Biochemist: The target is a tetratricopeptide repeat protein, possibly just one domain of it, and the binder is a nanobody. Residues are numbered sequentially along each chain, not by an antibody scheme.
Target sequence: MKELSNVDPDLEQSIISIVEDGNVFNVNKNYSSALQNYQKAWALLPEPKLEWELISLWLSGSFYTTYFNLKDYENAKIWAHSKLAATSSDIDTGPYIDLGMVYYELGQYDEAYKYFNAAYECGKARAFKERPKKYLDFYLKETKQKDKK
Starting nanobody: QVQLVESGGSLVQPGGSLRLSCAASGRTSSIFATGWFRQAPGKEREFVAAIFSFGSRTNYADSAKGRFTLSRDNTKNTVYLQMNSLKPDDTAVYYCAASAMGLLSPKPELYDYWGQGTQVTVSS

Predicted complex (target, then binder):
Amino acid sequence: MKELSNVDPDLEQSIISIVEDGNVFNVNKNYSSALQNYQKAWALLPEPKLEWELISLWLSGSFYTTYFNLKDYENAKIWAHSKLAATSSDIDTGPYIDLGMVYYELGQYDEAYKYFNAAYECGKARAFKERPKKYLDFYLKETKQKDKK
Amino acid sequence: QVQLVESGGSLVQPGGSLRLSCAASGRTSSIFATGWFRQAPGKEREFVAAIFSFGSRTNYADSAKGRFTLSRDNTKNTVYLQMNSLKPDDTAVYYCAASAMGLLSPKPELYDYWGQGTQVTVSS
């Protein structure tokens, strides 16, 4: 992972400013304008876009959250995968929970279970803390059914 | 999953200084802003200042500008609030808060994690 501040600090500041403007739109539930800002910031991020420490993760997360709130789960899935690829920690359960949630909402329950299980192995029920209860309930129910086979 | 622990609150004389610390633990990789709020008895919680997790962006309430300075040490997952020229009006419980969105907002409802607070008392 590289730090953009070490390579081009003026560009990093510009990208941060654009994403923050998008976040103001997001808070006001203007998701269309939020996404336009995130797209502009993403276009400015140098290749390879997923290798910038913190900023790649932050921007991928901004896209994911916005598409998930719009119930655009196909696009949320793309950005959940980008979020996982930008994560430098093997024990951060957040990206696995996000992938599990998006696959669950798409009805892809085998994929949802796989990612929820990866999160559960690292953090148990705490990995699901502050997320809707239905996701942990789904995981535990599926685990019991799989243990009977 | 994220815990925030404030420290450094104390009794000081007017004109004195204090440094508050906010140490984050747990899954801190998704925290993109840290803010300080304060609450005096009988008053609403008031925004003091917030700092972004990378780069140099900050936001200070008018009551803090010129007297309070934020800094951070990412190797310790800790944000510091240096408070100088303290006045009796600065007496409050000071709360650390963290935002996953990274917005440097004065609105407490936009912060996802909260500490339990540290008491600052400015009295002669």
What does the site look like?

Structural biologist: It is mostly helical, with a few loop residues. Target Ile16, Val27, Leu54, Ile55, Leu57 and Trp58 give it a greasy surface, while Glu20 and Asp92 add negative charge. In the starting model, CDR1 places Phe32 against Leu57 and Trp58 and hydrogen-bonds Ser29 to Asp92. CDR2 lays Phe52 and Phe54 over the Ile16 and Trp58 area, with Arg57 beside Ile16 and Glu20. In CDR3, Met101 nestles among Asn23, Asn26 and Val27, and its backbone hydrogen-bonds to Asn23 and Trp58. Leu103 meets Asn23, and Leu110 meets Val27. These structures, and every effect on binding we discuss, are computed, not measured; whether any design really binds is unknown.

Biochemist: The first step edits CDR3: Leu103 to Ile, with Tyr113 to Leu. Leu103 rests on target Asn23, and Tyr113 only grazes Glu130. True or false: this pair would cost the binder some of its binding?

Structural biologist: True, binding is predicted to be lost, so the start remains the running best. Ile103 keeps Asn23 and adds Val27, and binder Phe52 gains Glu20, but Leu113 has no lasting contact. Losing a polar Tyr near Glu130 may matter a little; otherwise the contacts don't explain the drop.

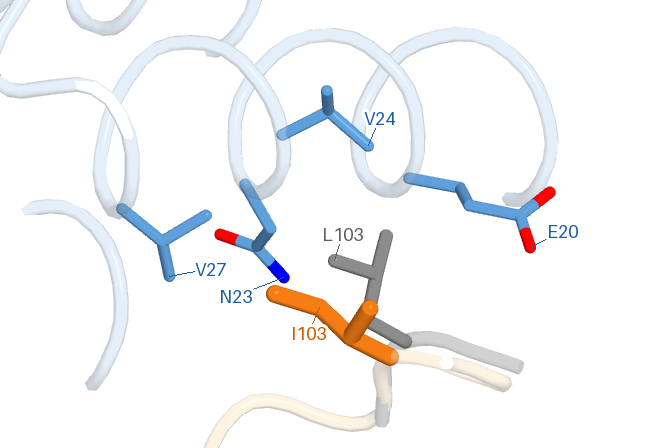
Close-up of Leu103 to Ile, with the old side chain gray, the new one orange and target residues blue, including Asn23 and Val27. Dashes in these pictures mark polar contacts in a single prediction; the text goes by what most predictions agree on, which may be fewer bonds.

Biochemist: Next, again from the start, Arg27 to Thr in CDR1 and Phe54 to Leu in CDR2. Arg27 lightly brushes target Asp92 and Thr93; Phe54 covers Ile16, Leu54, Ile55 and Trp58. Explain what the pair does to binding.

Structural biologist: It is predicted to impair binding severely, and the running best stands. The model finds no placement it can trust, so new contacts can't be read. Nor can the loss be assigned to either edit.

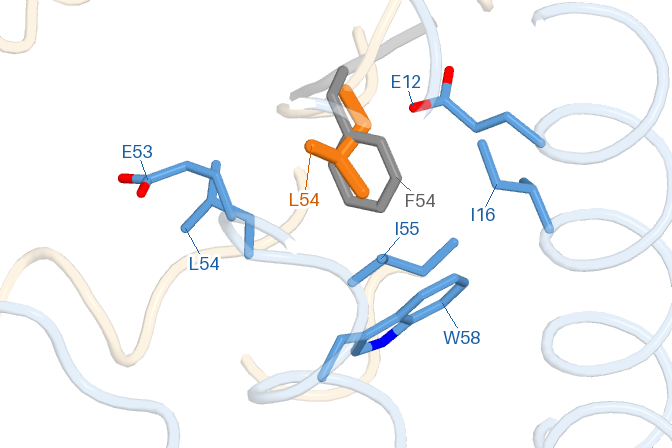
Close-up of Phe54 to Leu, with target Ile16, Leu54, Ile55 and Trp58 among the residues drawn.

Biochemist: Now Ser29 to Asn in CDR1 with Phe54 to Ile in CDR2. Ser29 hydrogen-bonds to target Asp92, and Phe54 still covers that greasy patch. How does this alter the way the binder recognises the target?

Structural biologist: Recognition is predicted to worsen greatly, and the edits are dropped. Again the binder's placement is unreliable. Asn is larger than Ser and may sit less easily beside Asp92, but the two edits can't be separated.

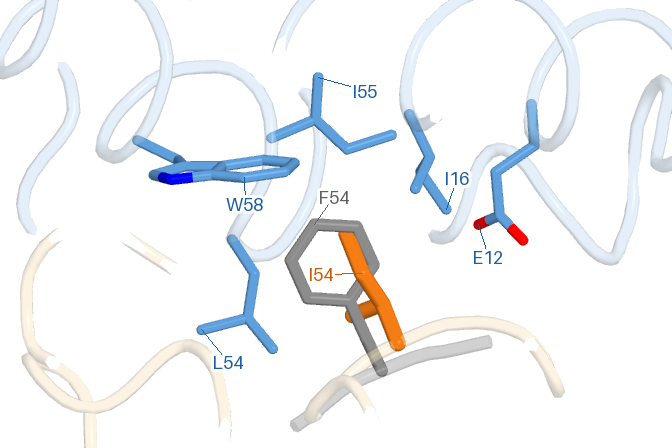
Close-up of Phe54 to Ile, with target Ile16, Leu54, Ile55 and Trp58 among the residues drawn.

Biochemist: The next step takes Arg27 to Ser in CDR1 and Tyr111 to Trp in CDR3. Arg27 has only that light touch on Asp92 and Thr93, and Tyr111 has no lasting contact. Say whether this hurts or helps binding.

Structural biologist: It helps, by prediction, and both edits carry forward as the new running best. Ser27 hydrogen-bonds to target Asp92 and Thr93, and Ser29 adds a backbone hydrogen bond to Asp92. A small polar side chain seems to suit this spot. Trp111 still makes no lasting contact, so its share is unknown.

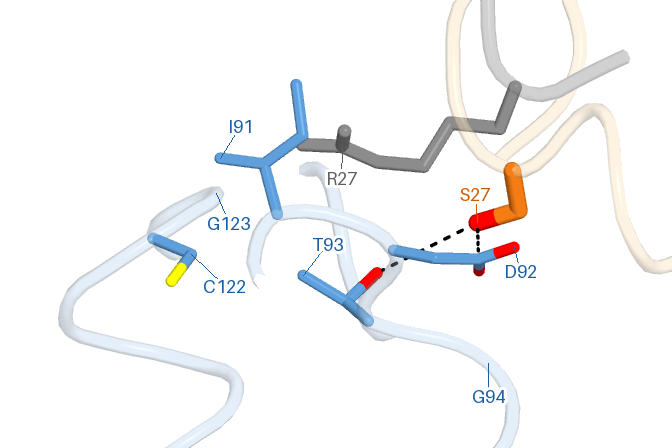
Close-up of Arg27 to Ser, with target Asp92, Thr93 and Gly94 among the residues drawn.

Biochemist: From that running best, suppose someone swapped in Phe52 to Tyr in CDR2 and Leu103 to Phe in CDR3. Phe52 lies on target Ile16 and Trp58, Leu103 on Asn23. Would that be an upgrade?

Structural biologist: No, more of a wash: predicted binding is about the same, and the edits are not kept. Tyr52 holds Ile16 and Trp58 and adds contact and a hydrogen bond with Glu20. Phe103 reaches Asn23, Val24 and Val27. Arg57 gains a hydrogen bond to Ser17, and the backbone bond to Asn23 passes from Met101 to Gly102. Perhaps the gains are offset by that lost Met101 bond.

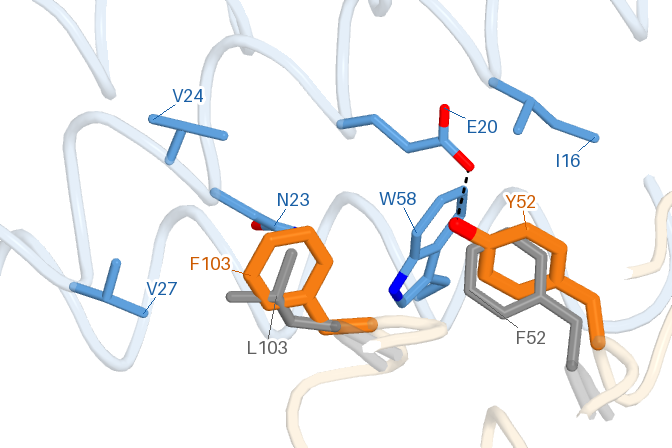
Close-up of Leu103 to Phe and Phe52 to Tyr, with target Glu20, Asn23, Val27 and Trp58 among the residues drawn.

Biochemist: Next, Arg57 to Asn in CDR2 and Gly102 to Ala in CDR3. Arg57 now forms a salt bridge with target Glu20, lies against Ile16, Ser17 and Glu20, and hydrogen-bonds to the backbone of Gln13. Gly102 just brushes Trp58. True or false: this would cost binding?

Structural biologist: True, and the predicted loss is large; the running best is unchanged. No dependable placement emerges. Asn is shorter and uncharged, so it cannot replace the salt bridge, a likely part of the problem, though Ala102 may contribute.

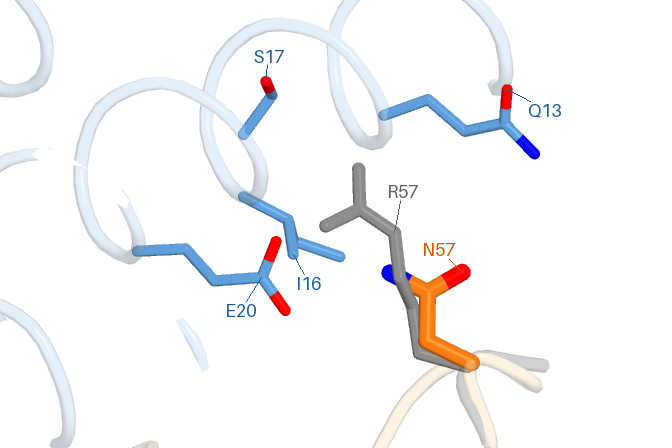
Close-up of Arg57 to Asn, the variant laid onto the earlier design's pose, with target Gln13, Ile16, Ser17 and Glu20.

Biochemist: The same two positions, different residues: Arg57 to Phe and Gly102 to Ile. The old contacts are those just described. Explain what this does to binding.

Structural biologist: It is predicted to impair binding badly, so neither edit is kept. The placement is again untrustworthy. Phe has bulk but no charge to pair with Glu20, which may be why it fails to stand in for Arg. Ile102 is a second suspect.

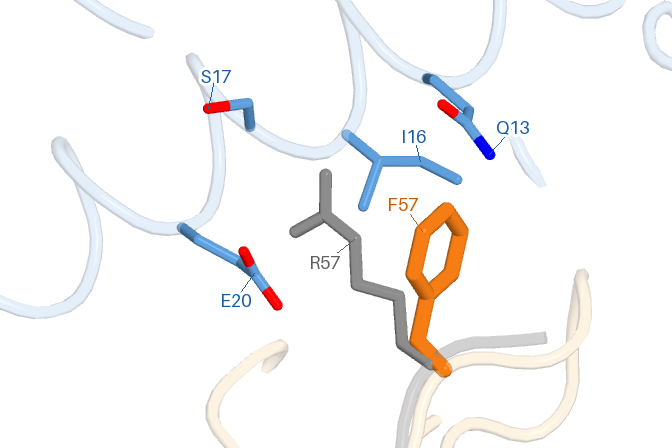
Close-up of Arg57 to Phe, the variant laid onto the earlier design's pose, with target Gln13, Ile16, Ser17 and Glu20.

Biochemist: Back to CDR3, with Leu103 to Glu and Leu110 to Ile. Leu103 rests on target Asn23, and Leu110 on Val27. How does this alter recognition?

Structural biologist: Recognition is predicted to worsen greatly, and the running best holds. Neither new side chain keeps a lasting contact. Glu103 puts a negative charge where a greasy side chain had been, close to target Glu20, which probably doesn't help; the part played by Ile110 is unclear.

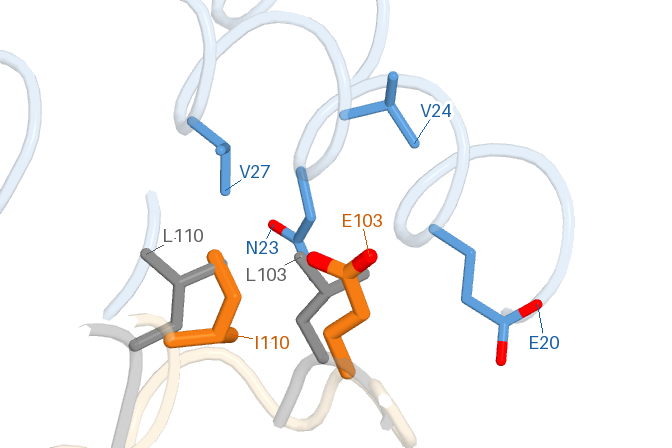
Close-up of Leu103 to Glu and Leu110 to Ile, with target Glu20, Asn23, Val24 and Val27.

Biochemist: Still in CDR3, Ala100 to Leu and Gly102 to His. Both old residues touch target Trp58 only lightly. Say whether this hurts or helps.

Structural biologist: It hurts, with a large predicted loss, and the edits are set aside. The binder shifts to a different pose. There His102 hydrogen-bonds to target His81, contacts Leu84, Ala85 and Tyr115 as well, and makes a backbone hydrogen bond to Tyr115; Leu100 touches nothing for long. Both new side chains are larger, and may not fit the original approach near Trp58.

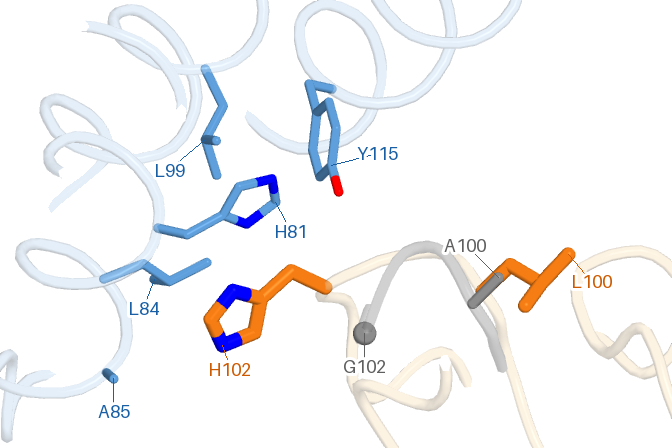
Close-up of Gly102 to His and Ala100 to Leu, the old binder laid onto the new pose, with target His81, Leu84, Ala85 and Tyr115 among the residues drawn.

Biochemist: Suppose someone swapped in two CDR2 edits, Phe52 to Leu and Phe54 to Leu. Phe52 covers target Ile16 and Trp58; Phe54 covers Ile16, Leu54, Ile55 and Trp58. Would that be an upgrade?

Structural biologist: Yes, a predicted upgrade, and both edits join the running best. Leu54 keeps all four of its partners, showing that a greasy side chain without a ring can serve there. Leu52 keeps only Trp58, while Arg57 loses Ile16 and Leu110 loses Val27. The contacts, then, don't explain the gain.

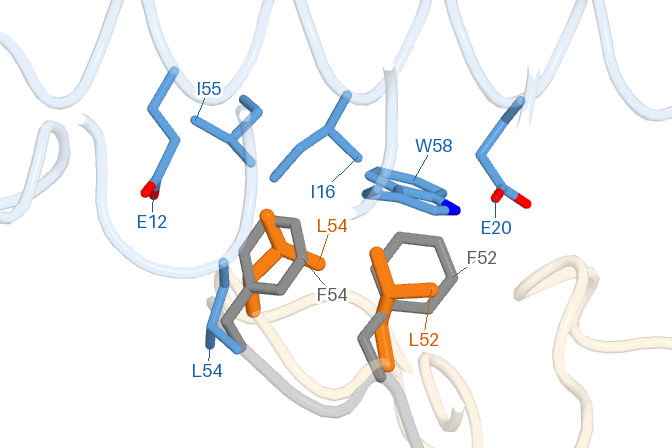
Close-up of Phe54 to Leu and Phe52 to Leu, with target Ile16, Leu54, Ile55 and Trp58 among the residues drawn.

Biochemist: From this new running best, Ser53 to Ile in CDR2 and Met101 to Glu in CDR3. Ser53 skims target Leu54. Met101 sits among Asn23, Asn26 and Val27, with backbone hydrogen bonds to Asn23 and Trp58. True or false: this would cost binding?

Structural biologist: True, a large predicted loss, and the edits go no further. Ile53 does settle on Leu54, Ser27 hydrogen-bonds to the backbone of Gly94, Ser29 meets Leu57, and Leu103 meets Asn23. But Glu101 keeps only the backbone bond to Asn23. A charged side chain is probably a poor substitute for greasy Met here.

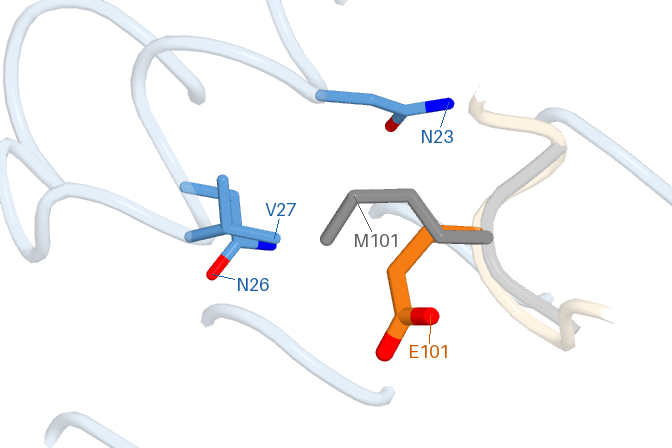
Close-up of Met101 to Glu, with target Asn23, Asn26 and Val27.

Biochemist: Two CDR1 edits now: Ser29 to His and Phe32 to Trp. Ser29 hydrogen-bonds to target Asp92, and Phe32 lies against Leu57 and Trp58. Explain the effect on binding.

Structural biologist: Binding is predicted to be strongly impaired, and the running best stays. The pose changes: Trp32 ends up against target His81, and His29 has no lasting contact. Both replacements are bulkier, which may disfavor the original fit.

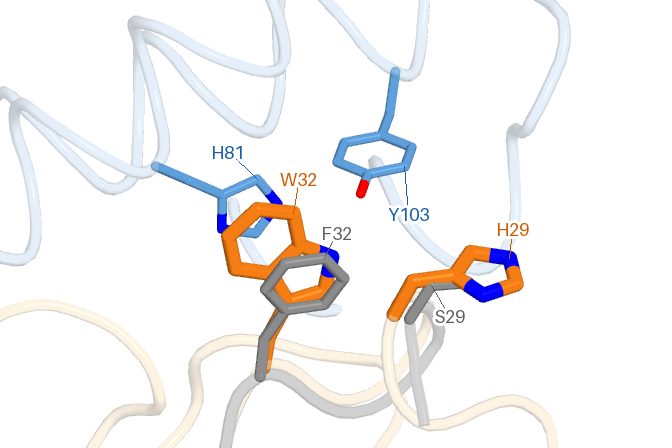
Close-up of Phe32 to Trp and Ser29 to His, the old binder laid onto the new pose, with target His81 and Tyr103.

Biochemist: Next, Ser29 to Asp in CDR1 and Leu52 to Ile in CDR2. Ser29 has its bond to target Asp92, and Leu52 rests on Trp58. How does recognition change?

Structural biologist: It is predicted to worsen greatly, so neither edit is adopted. The model gives no reliable placement. Asp29 would put one negative charge near another at Asp92, a plausible cause, though Ile52 isn't cleared.

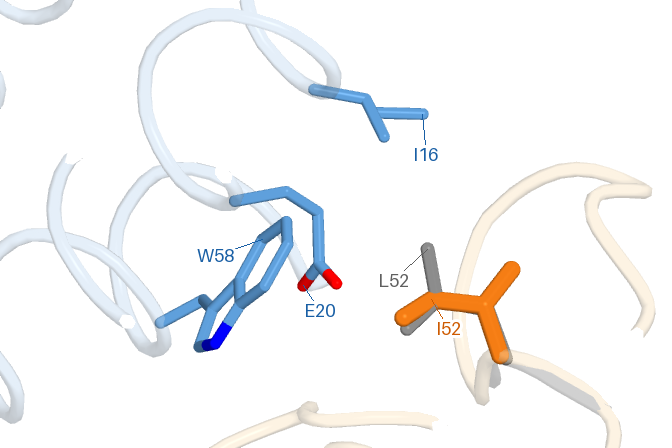
Close-up of Leu52 to Ile, the variant laid onto the earlier design's pose, with target Ile16, Glu20 and Trp58.

Biochemist: Then Leu52 to Phe in CDR2, restoring the starting residue, with Gly102 to Arg in CDR3. Leu52 rests on target Trp58; Gly102 lightly touches Glu20, Asn23 and Trp58. Say whether this hurts or helps.

Structural biologist: It hurts, and the predicted loss is large; the running best survives. No placement can be relied on. Arg is far larger than Gly and may crowd the interface, despite a charge that could attract Glu20. The effect of Phe52 can't be separated out.

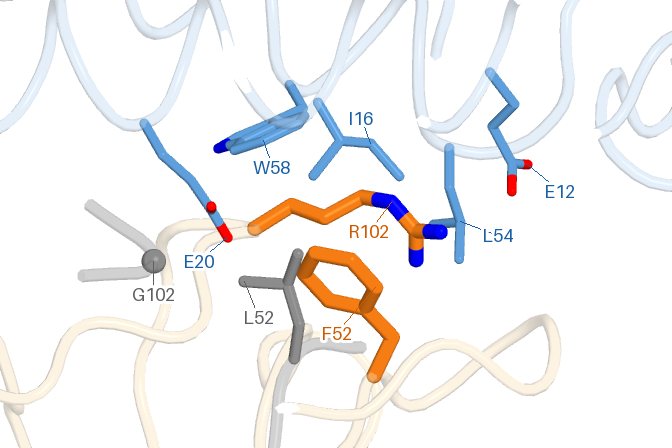
Close-up of Gly102 to Arg and Leu52 to Phe, with target Ile16, Glu20, Leu54 and Trp58 among the residues drawn.

Biochemist: Suppose someone swapped in Gly55 to Tyr in CDR2 and Leu103 to Asn in CDR3. Gly55 brushes target Glu12, Gln13 and Ile16, and Leu103 now rests on Val27. An upgrade?

Structural biologist: No, a steep predicted downgrade, and the edits are discarded. The binder's position is again uncertain. Tyr is much bulkier than Gly, and Asn is a polar replacement for a greasy residue at Val27; either could contribute.

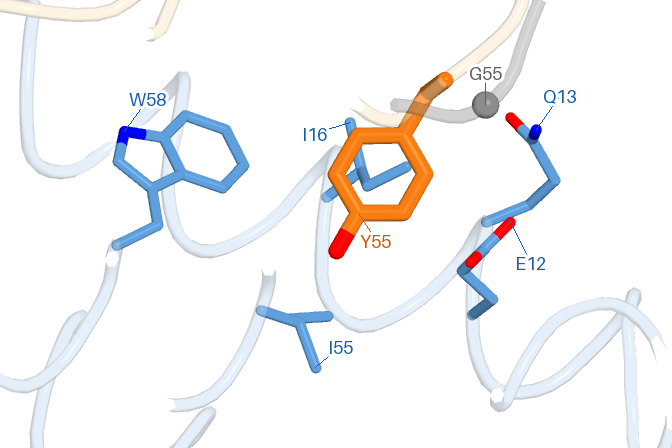
Close-up of Gly55 to Tyr, the variant laid onto the earlier design's pose, with target Glu12, Gln13, Ile16 and Trp58 among the residues drawn.

Biochemist: And Leu54 to His with Ser56 to Ile, both in CDR2? Leu54 covers target Ile16, Leu54, Ile55 and Trp58, while Ser56 grazes Gln13. True or false: this would cost binding?

Structural biologist: True, with a large predicted loss, and the running best is kept. The pose moves, leaving His54 with faint touches on Leu50 and Ala85, and Ile56 against Met1 and Glu51. Polar His is probably a weaker match than Leu for the greasy patch, though Ile56 changes too.

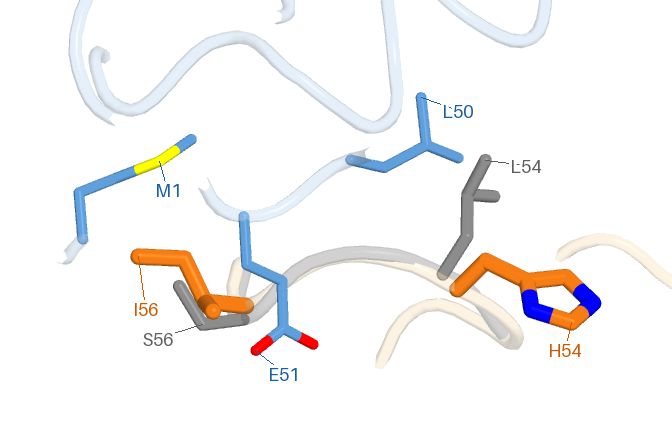
Close-up of Leu54 to His and Ser56 to Ile, the old binder laid onto the new pose, with target Met1, Leu50 and Glu51.

Biochemist: So which design finishes best?

Structural biologist: The one carrying Arg27 to Ser, Phe52 to Leu, Phe54 to Leu and Tyr111 to Trp. Its binding is predicted to be far better than the start's, with a confidently modelled interface.
Final nanobody: QVQLVESGGSLVQPGGSLRLSCAASGSTSSIFATGWFRQAPGKEREFVAAILSLGSRTNYADSAKGRFTLSRDNTKNTVYLQMNSLKPDDTAVYYCAASAMGLLSPKPELWDYWGQGTQVTVSS

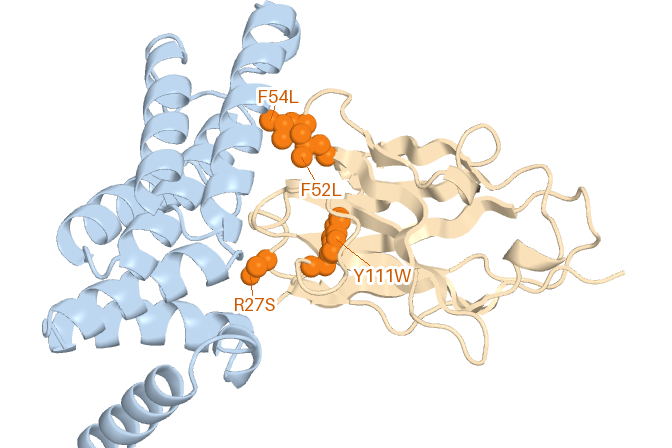
The whole final complex, with the target pale blue, the binder pale orange and the side chains that differ from the start shown as orange spheres.

Biochemist: What does this target want from a binder?

Structural biologist: The predictions favor small, polar Ser at binder 27 and 29, facing target Asp92. Every replacement tried at 29 (Asn, His, Asp) accompanies a large loss, but always with a second edit. Phe32 suits Leu57 and Trp58.

In CDR2, they favor a greasy residue at 54 over Ile16, Leu54, Ile55 and Trp58. Leu works there alongside Leu52, though not in the step with Thr27; the steps with Ile or His fare badly. Position 52 is more tolerant: Leu is in the best design, and Tyr holds its own in one pairing. Keep Arg57 near Glu20, since both steps that remove its charge do badly, though each also alters Gly102.

In CDR3, they favor Met101 among Asn23, Asn26 and Val27, and a greasy residue at 103. Leu is the safest choice there, while the steps bringing in Glu or Asn lose heavily. Be wary of adding bulk at Gly55 or Gly102, or negative charge near Asp92 and Glu20. Because the edits come in pairs, these are leanings, not proofs.